The target is a gamma-glutamyl cyclotransferase from Comamonadaceae. The site addressed by the binder, a nanobody, consists mostly of helices and neighboring loops.

Target sequence: MTAPSDLHVFVYGTLRRGEANDINRLRPAPRYLGQARICGVLYDLGPYPGLVLGGTDPVLGEVYAIVPELERQLDAIEAVAPVPSGEYARRHVELVLDGRPLRCLVYEIDPLRVRGRPRINAGDWLQRR

Starting nanobody: DVQLQESGGGSVQAGGSLTLSCTASGLGFPILVMGWYRQAPGKERELIATINMFGRPYYKDSVQGRFIITRDNTGDNTKSTVTLQMNRLKPEDTAVYYCNTIAGPLATQTWGQGTRVTVSS

A model of the two together, with the target as the first chain:
Amino acid sequence: MTAPSDLHVFVYGTLRRGEANDINRLRPAPRYLGQARICGVLYDLGPYPGLVLGGTDPVLGEVYAIVPELERQLDAIEAVAPVPSGEYARRHVELVLDGRPLRCLVYEIDPLRVRGRPRINAGDWLQRR
Amino acid sequence: DVQLQESGGGSVQAGGSLTLSCTASGLGFPILVMGWYRQAPGKERELIATINMFGRPYYKDSVQGRFIITRDNTGDNTKSTVTLQMNRLKPEDTAVYYCNTIAGPLATQTWGQGTRVTVSS
């Protein structure tokens, strides 16, 4: 008997604790695992950020364990499924949390949506200025 | 098992405004996303605007700045009304507009019957 399938998600913007779409307000509840950094560029879109993966600059986020039902809700809330809007896409990244590697779901913005938008140089949505 | 009630629409000259409304009842499940798609004759149905349970909107580029979606929920998000204010309408906006909801743990879609919008030049 396999354990229930836990998925891992990396959240860097409005899904973060205390932010507009705080993941902890959803049910079944996620389990917080810690903070991590991934390579990318974080852009300020006003009420929310966008992440473009790649490069060498760090982006700070929070890692959660989630069940498949919560994943479906996140996909709907981020408008990537069941009918995609085209603004965000599902991606997976490898990161290290407390010395262990994890493969995490992340929602990457379409690079065309960030054309001309300011970067968040700190790589941290909570330090945007 | 979301129940939808659509209203609004009609005919208007170019430059005018119309309002669409959609009320959804989730039967004990939260309504995660509501919005509108439209379908013009001979074209595929296209996403126009959505708004999630936290009030974050999305707009297709061609309507950004002209259309405004707003959402009014019960306190537990199991009943919601969304309104699409359509301003500075163009003949290209002529279509049947379908209310769409995504609700419940399986993120199930439900579609309205459609509301016709006609914009004459």

Residues are numbered sequentially along each chain, not by an antibody convention. All complexes are computed models, and the outcomes drawn from them are predictions rather than measurements.

Initially, binder Leu32 and Val33 of CDR1 and Ile102 and Ala107 of CDR3 lie along the target helix bearing Arg72, Gln73 and Ala76. In CDR2, Asn52, Met53 and Phe54 gather around target Ile77, Arg56 pairs with target Glu78 and Glu87, and Tyr58 rests against target Ser85 and Glu87.

## Mutant 1: positions 105 and 106

The CDR3 mutant p.Pro105Tyr/p.Leu106Asn is predicted to bind better than the start and becomes the incumbent, the design that subsequent mutants build on and are compared with. Pro105 only grazes target Glu69, Arg72 and Gln73, and Leu106 hardly reaches Arg72. Tyr105 instead lies against target Arg27, while Asn106 hydrogen-bonds to Arg72. Aromatic rings and amide oxygens both suit arginine, so either mutation or both may account for the gain.

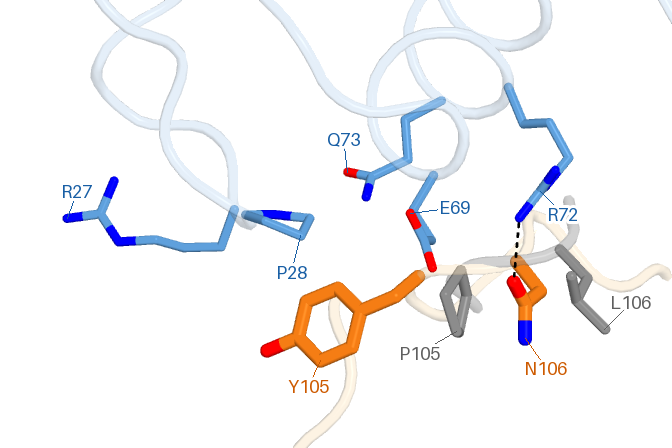
The p.Pro105Tyr/p.Leu106Asn mutations, with old side chains gray, new ones orange, and target residues including Arg27, Arg72 and Gln73 blue. Only one of the repeated predictions is pictured each time, with dashes for its possible hydrogen bonds; a bond that most other predictions lack is treated as absent in the text.

## Mutant 2: positions 56 and 105

Computed binding goes down with p.Arg56Ser/p.Tyr105Lys. Arg56 contacts target Tyr48 and Tyr88 and forms a salt bridge with Glu78, whereas the short serine offers only a hydrogen bond to target Asn21. Position 105 exchanges target Arg27 for Glu69. The lost salt bridge is a plausible cause, but the two mutations cannot be separated.

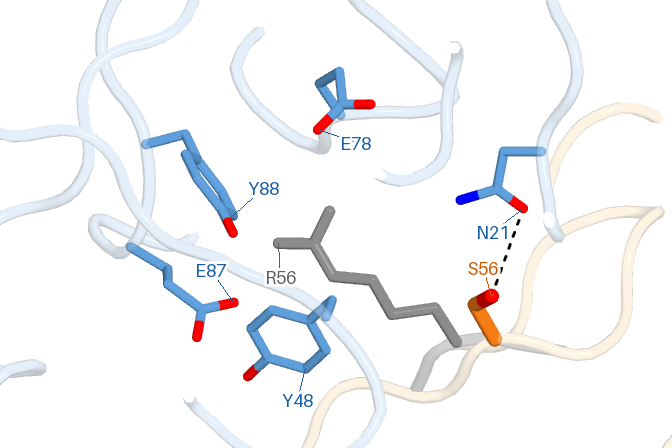
The p.Arg56Ser mutation with target Asn21, Tyr48, Glu78, Glu87 and Tyr88.

## Mutant 3: positions 52 and 104

The pair p.Asn52Lys/p.Gly104Tyr is predicted to be strongly deleterious. In the incumbent, Asn52 sits against target Ile77 and hydrogen-bonds to its backbone, while Gly104 of CDR3 skims target Gln73. The mutant cannot be placed reliably on the target, so its contacts are unknown. Both mutations add bulk, and either might disrupt the fit.

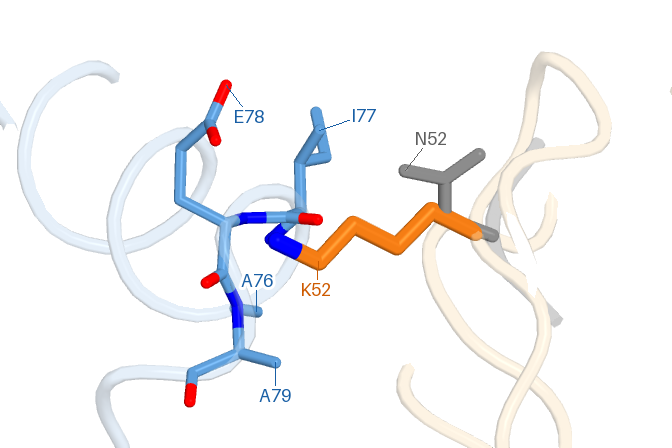
The p.Asn52Lys mutation laid onto the incumbent's pose, beside target Ala76, Ile77, Glu78 and Ala79.

## Mutant 4: positions 53 and 106

The mutant p.Met53Arg/p.Asn106Phe underperforms in silico. Met53 nestles against target Leu26 and Ile77, a nonpolar patch that the charged arginine scarcely engages. Phe106 meets target Glu69 but gives up the hydrogen bond to Arg72. Either loss may matter, and new hydrogen bonds from binder Arg56 and Tyr58 to the target backbone at Ile77 and Ser85 do not compensate.

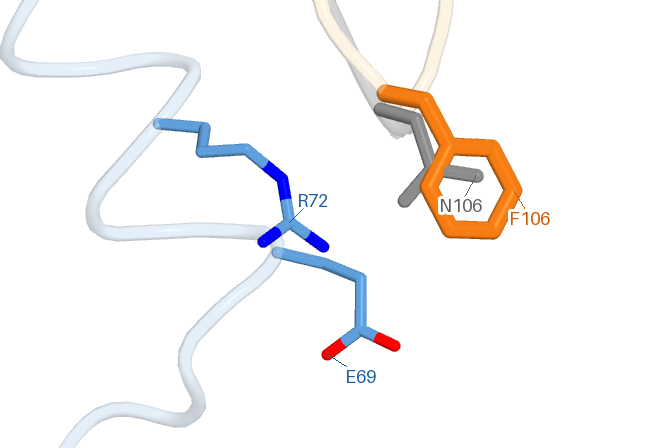
The p.Asn106Phe mutation with target Glu69 and Arg72.

## Mutant 5: position 33

In CDR1, p.Val33Phe is computed to be unfavorable. Valine contacts target Ala76, while the larger ring meets Ala79 instead. Binder Leu32 picks up Ala76, and Tyr58 gains a hydrogen bond to the backbone of target Ser85. These contacts do not readily explain the decline, although a compact side chain may fit the helix better.

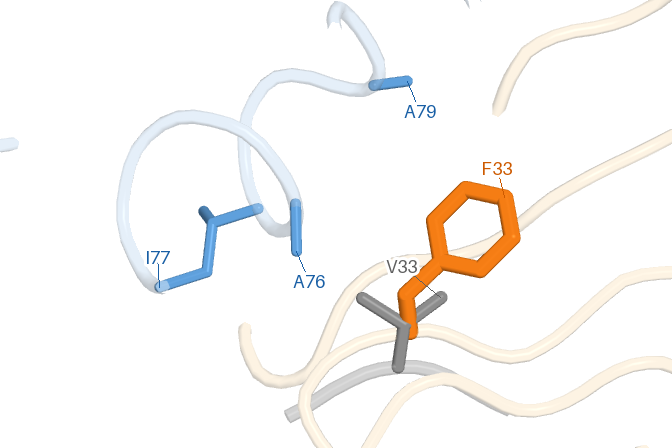
The p.Val33Phe mutation beside target Ala76, Ile77 and Ala79.

## Mutant 6: position 30

The mutation p.Pro30Arg is predicted to be neutral and is not carried forward. Pro30 in CDR1 has no stable partner on the target, and arginine reaches the backbone of target Arg25 with a hydrogen bond. At the edge of the site, such a bond may only offset the cost of restraining a flexible, hydrated side chain.

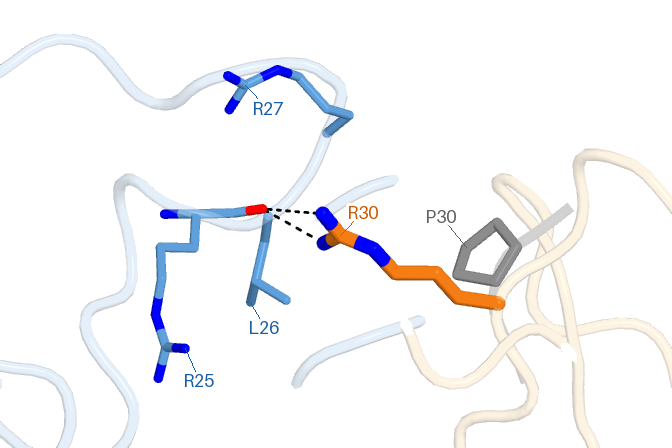
The p.Pro30Arg mutation with target Arg25, Leu26 and Arg27.

## Mutant 7: position 107

With p.Ala107Asn, computed binding goes down sharply. Both residues rest against target Arg72, and asparagine adds a hydrogen bond to its backbone, so the contacts alone do not explain the loss. One possibility is that this part of CDR3 sits too close to the helix to accommodate a larger, polar group comfortably.

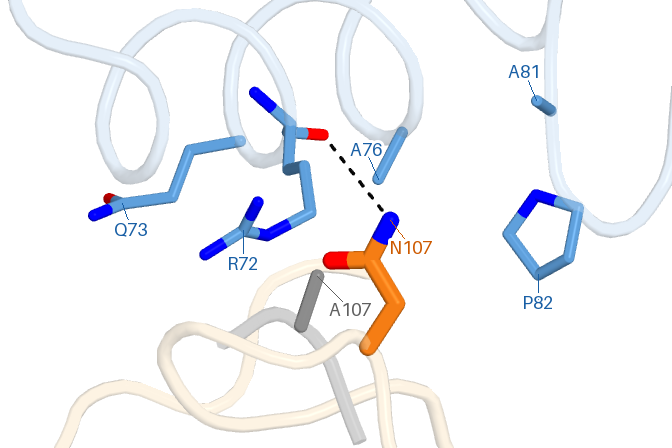
The p.Ala107Asn mutation near target Arg72, Gln73, Ala76 and Pro82.

## Mutant 8: position 56

The p.Arg56Val mutant is predicted to bind worse. Valine loses arginine's contacts with target Tyr48, Tyr88 and Glu78 and only brushes Ala20 and Asn21. Binder Asn52 and Met53 also release target Ile77, although Asn52 gains a hydrogen bond to target Asn21 and Phe54 reaches target Leu26. A long, charged residue here may help hold the whole of CDR2 in place.

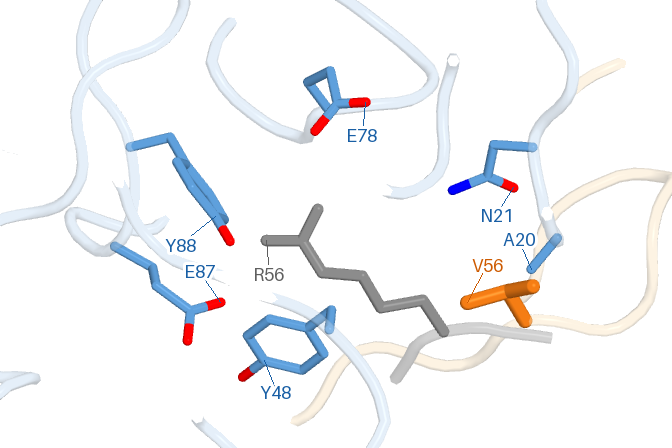
The p.Arg56Val mutation with target Ala20, Asn21, Tyr48, Glu78 and Tyr88.

## Mutant 9: positions 54 and 107

Together, p.Phe54Ser/p.Ala107Phe are computed to be highly unfavorable. The incumbent sets Phe54 against target Asn21 and Ile77, and Ala107 against target Arg72, but the mutant has no dependable modeled arrangement. Removing a ring from CDR2 could leave a gap, and adding one to CDR3 could cause crowding. Neither effect is isolated.

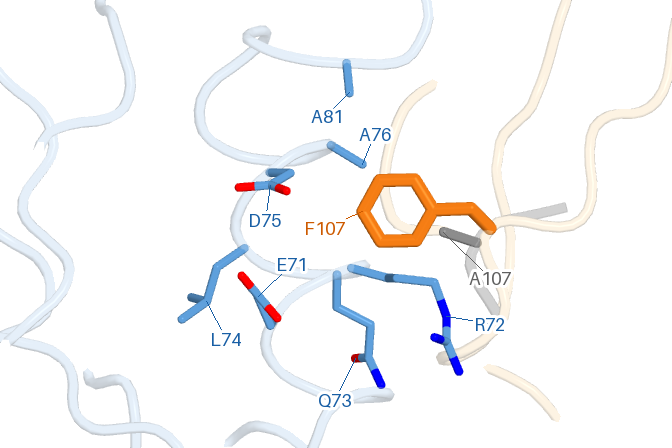
The p.Ala107Phe mutation laid onto the incumbent's pose, near target Arg72, Asp75 and Ala76.

## Mutant 10: position 54

The p.Phe54His mutant underperforms in silico by a wide margin. Histidine keeps the contact with target Asn21 and adds a hydrogen bond to it, but loses phenylalanine's contact with Ile77. This suggests that covering the isoleucine with a nonpolar ring is worth more than the added polar interaction.

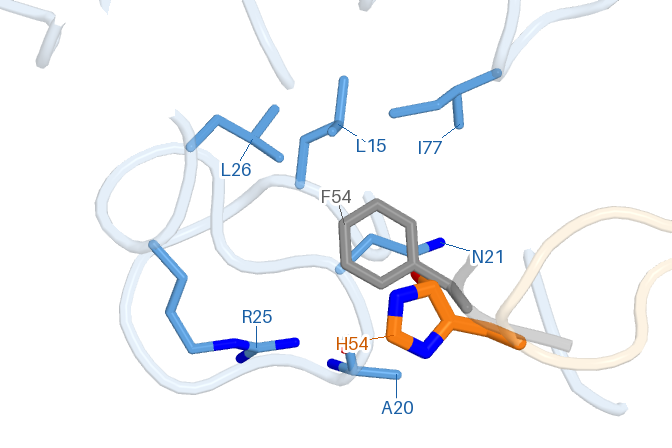
The p.Phe54His mutation among target Asn21, Arg25, Leu26 and Ile77.

## Mutant 11: position 56

Computed binding goes up with p.Arg56Lys, and this mutant becomes the incumbent. Lysine retains the contact with target Tyr48, gives up Tyr88, and forms its salt bridge with Glu87 instead of Glu78. Since the charge is unchanged, the benefit probably comes from how the slimmer side chain positions it.

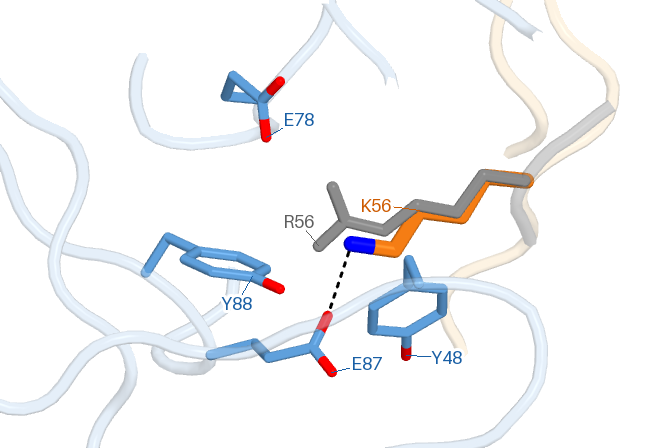
The p.Arg56Lys mutation with target Tyr48, Glu78, Glu87 and Tyr88.

## Mutant 12: position 104

In CDR3, p.Gly104Trp is predicted to be severely deleterious. Glycine makes only glancing contact with target Gln73, yet tryptophan leaves the binder without a trustworthy placement. The loop may lack room for the ring, or may need a backbone shape that glycine adopts most easily.

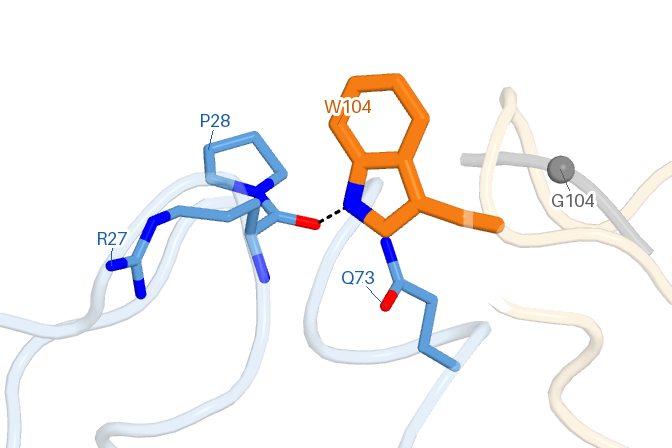
The p.Gly104Trp mutation near target Arg27, Pro28 and Gln73.

## Mutant 13: position 104

The single mutant p.Gly104Tyr is predicted to bind far worse. Glycine's light touch on target Gln73 again gives way to an uncertain complex, consistent with a position that cannot take a bulky ring. This mutation could therefore suffice to explain mutant 3, leaving the effect of p.Asn52Lys unresolved.

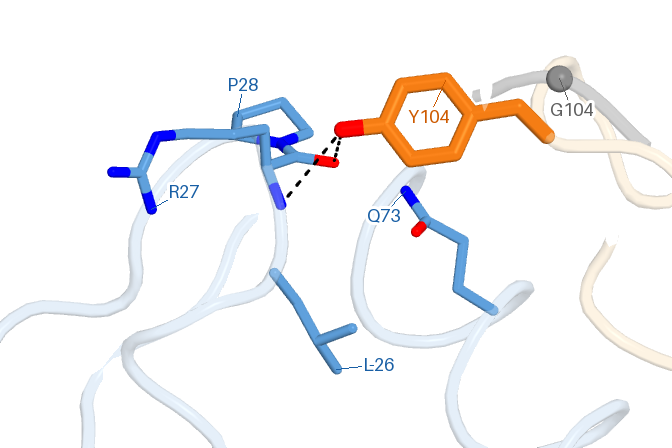
The p.Gly104Tyr mutation with target Leu26, Arg27, Pro28 and Gln73.

## Mutant 14: position 56

The mutation p.Lys56Met sends computed binding steeply down. Methionine, similar in length but uncharged, still meets target Tyr48 but cannot form the salt bridge with Glu87. Binder Leu47 also loses target Val83, Met53 loses target Ile77, and Asn52 loses its hydrogen bond to the Ile77 backbone. The positive charge thus appears to support the surrounding interface.

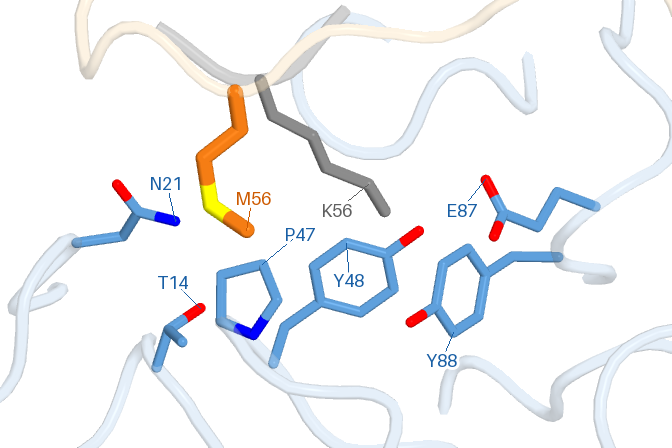
The p.Lys56Met mutation among target Asn21, Tyr48, Glu87 and Tyr88.

## Mutant 15: position 32

The CDR1 mutation p.Leu32Gln is computed to be unfavorable. Glutamine preserves leucine's contacts with target Gln73 and Ile77 and adds a hydrogen bond to Gln73, but binder Met53 comes away from Ile77. A polar amide may unsettle the nonpolar cluster around that residue.

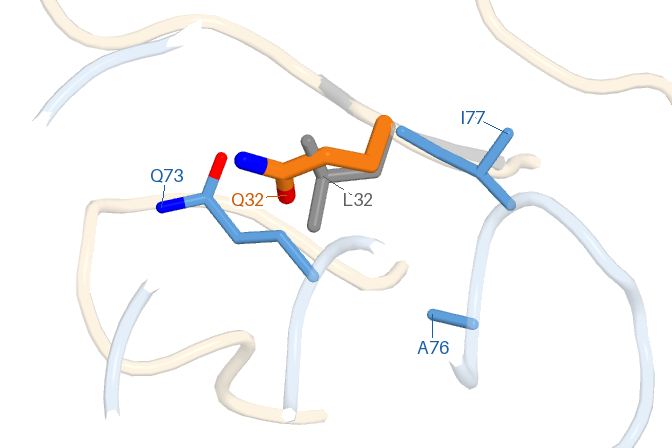
The p.Leu32Gln mutation beside target Gln73, Ala76 and Ile77.

## Mutant 16: position 58

Computed binding is essentially unchanged by p.Tyr58Phe, and the incumbent stays. Either ring at this CDR2 position leans on target Ser85, which suggests that the tyrosine hydroxyl contributes little.

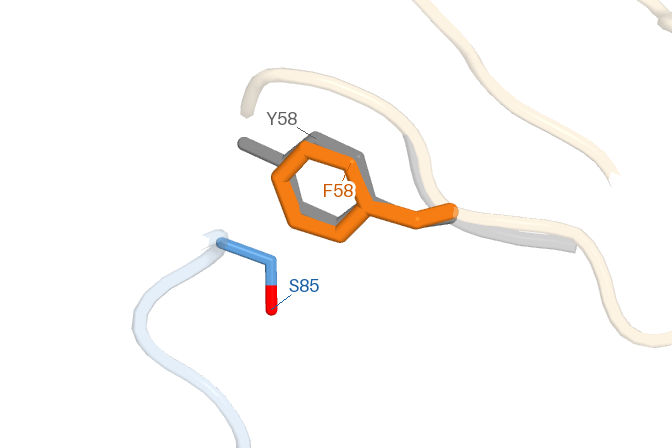
The p.Tyr58Phe mutation with target Ser85.

## Mutant 17: position 58

The p.Tyr58Gln mutant outperforms the incumbent in silico and replaces it. Glutamine keeps the contact with target Ser85, adds one with Ala79, and hydrogen-bonds to Glu87, the partner of binder Lys56. Its flexible amide probably reaches this acidic loop in a way that neither rigid ring can.

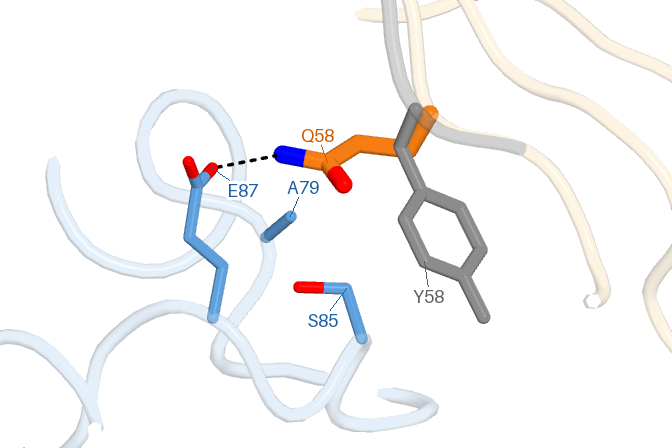
The p.Tyr58Gln mutation with target Ala79, Ser85 and Glu87.

## The resulting design

The best design overall is mutant 17, which carries p.Arg56Lys/p.Tyr58Gln/p.Pro105Tyr/p.Leu106Asn. It is predicted to bind far better than the starting nanobody, and its interface is modeled with confidence.

Final nanobody: DVQLQESGGGSVQAGGSLTLSCTASGLGFPILVMGWYRQAPGKERELIATINMFGKPQYKDSVQGRFIITRDNTGDNTKSTVTLQMNRLKPEDTAVYYCNTIAGYNATQTWGQGTRVTVSS

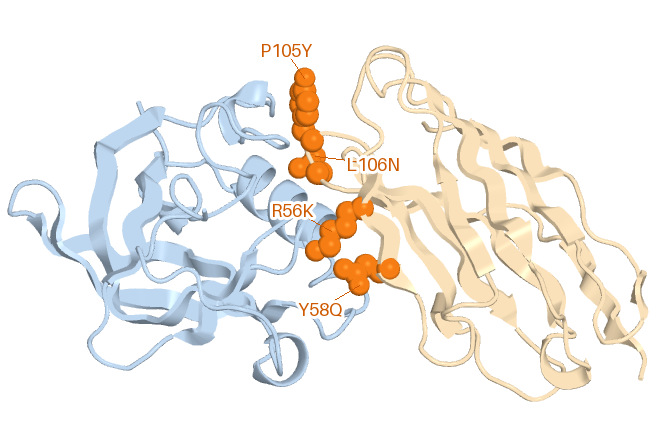
The whole final complex, with the target pale blue, the binder pale orange, and side chains that differ from the start as orange spheres.

## What the target favors

The predictions favor nonpolar cover for target Ile77, supplied by binder Leu32, Met53 and Phe54, with Asn52 bonding to the Ile77 backbone. Single mutations support the hydrophobic choice at 32 and especially 54, whereas 52 and 53 are changed only alongside other positions. Against target Ala76, the compact Val33 is preferred to phenylalanine. Binder Ile102 on target Ala76 and Pro82, and framework Tyr37 and Leu47 on target Val83, extend the interface but are untested.

Beside target Tyr48 and Glu87, the models favor a positive charge at binder position 56, lysine over arginine, and a flexible hydrogen-bond donor, glutamine, at 58. In CDR3 they favor the small Gly104 and Ala107 flanking Tyr105 and Asn106, which meet target Arg27 and Arg72 and are supported only as a pair.

The changes to avoid, on these predictions, are bulky rings at 33 or 104, enlarging 107, removing the charge at 56, and placing polar groups in the nonpolar cluster around target Ile77. An added hydrogen bond is not enough by itself: at binder positions 32, 54 and 107, it comes with worse computed binding.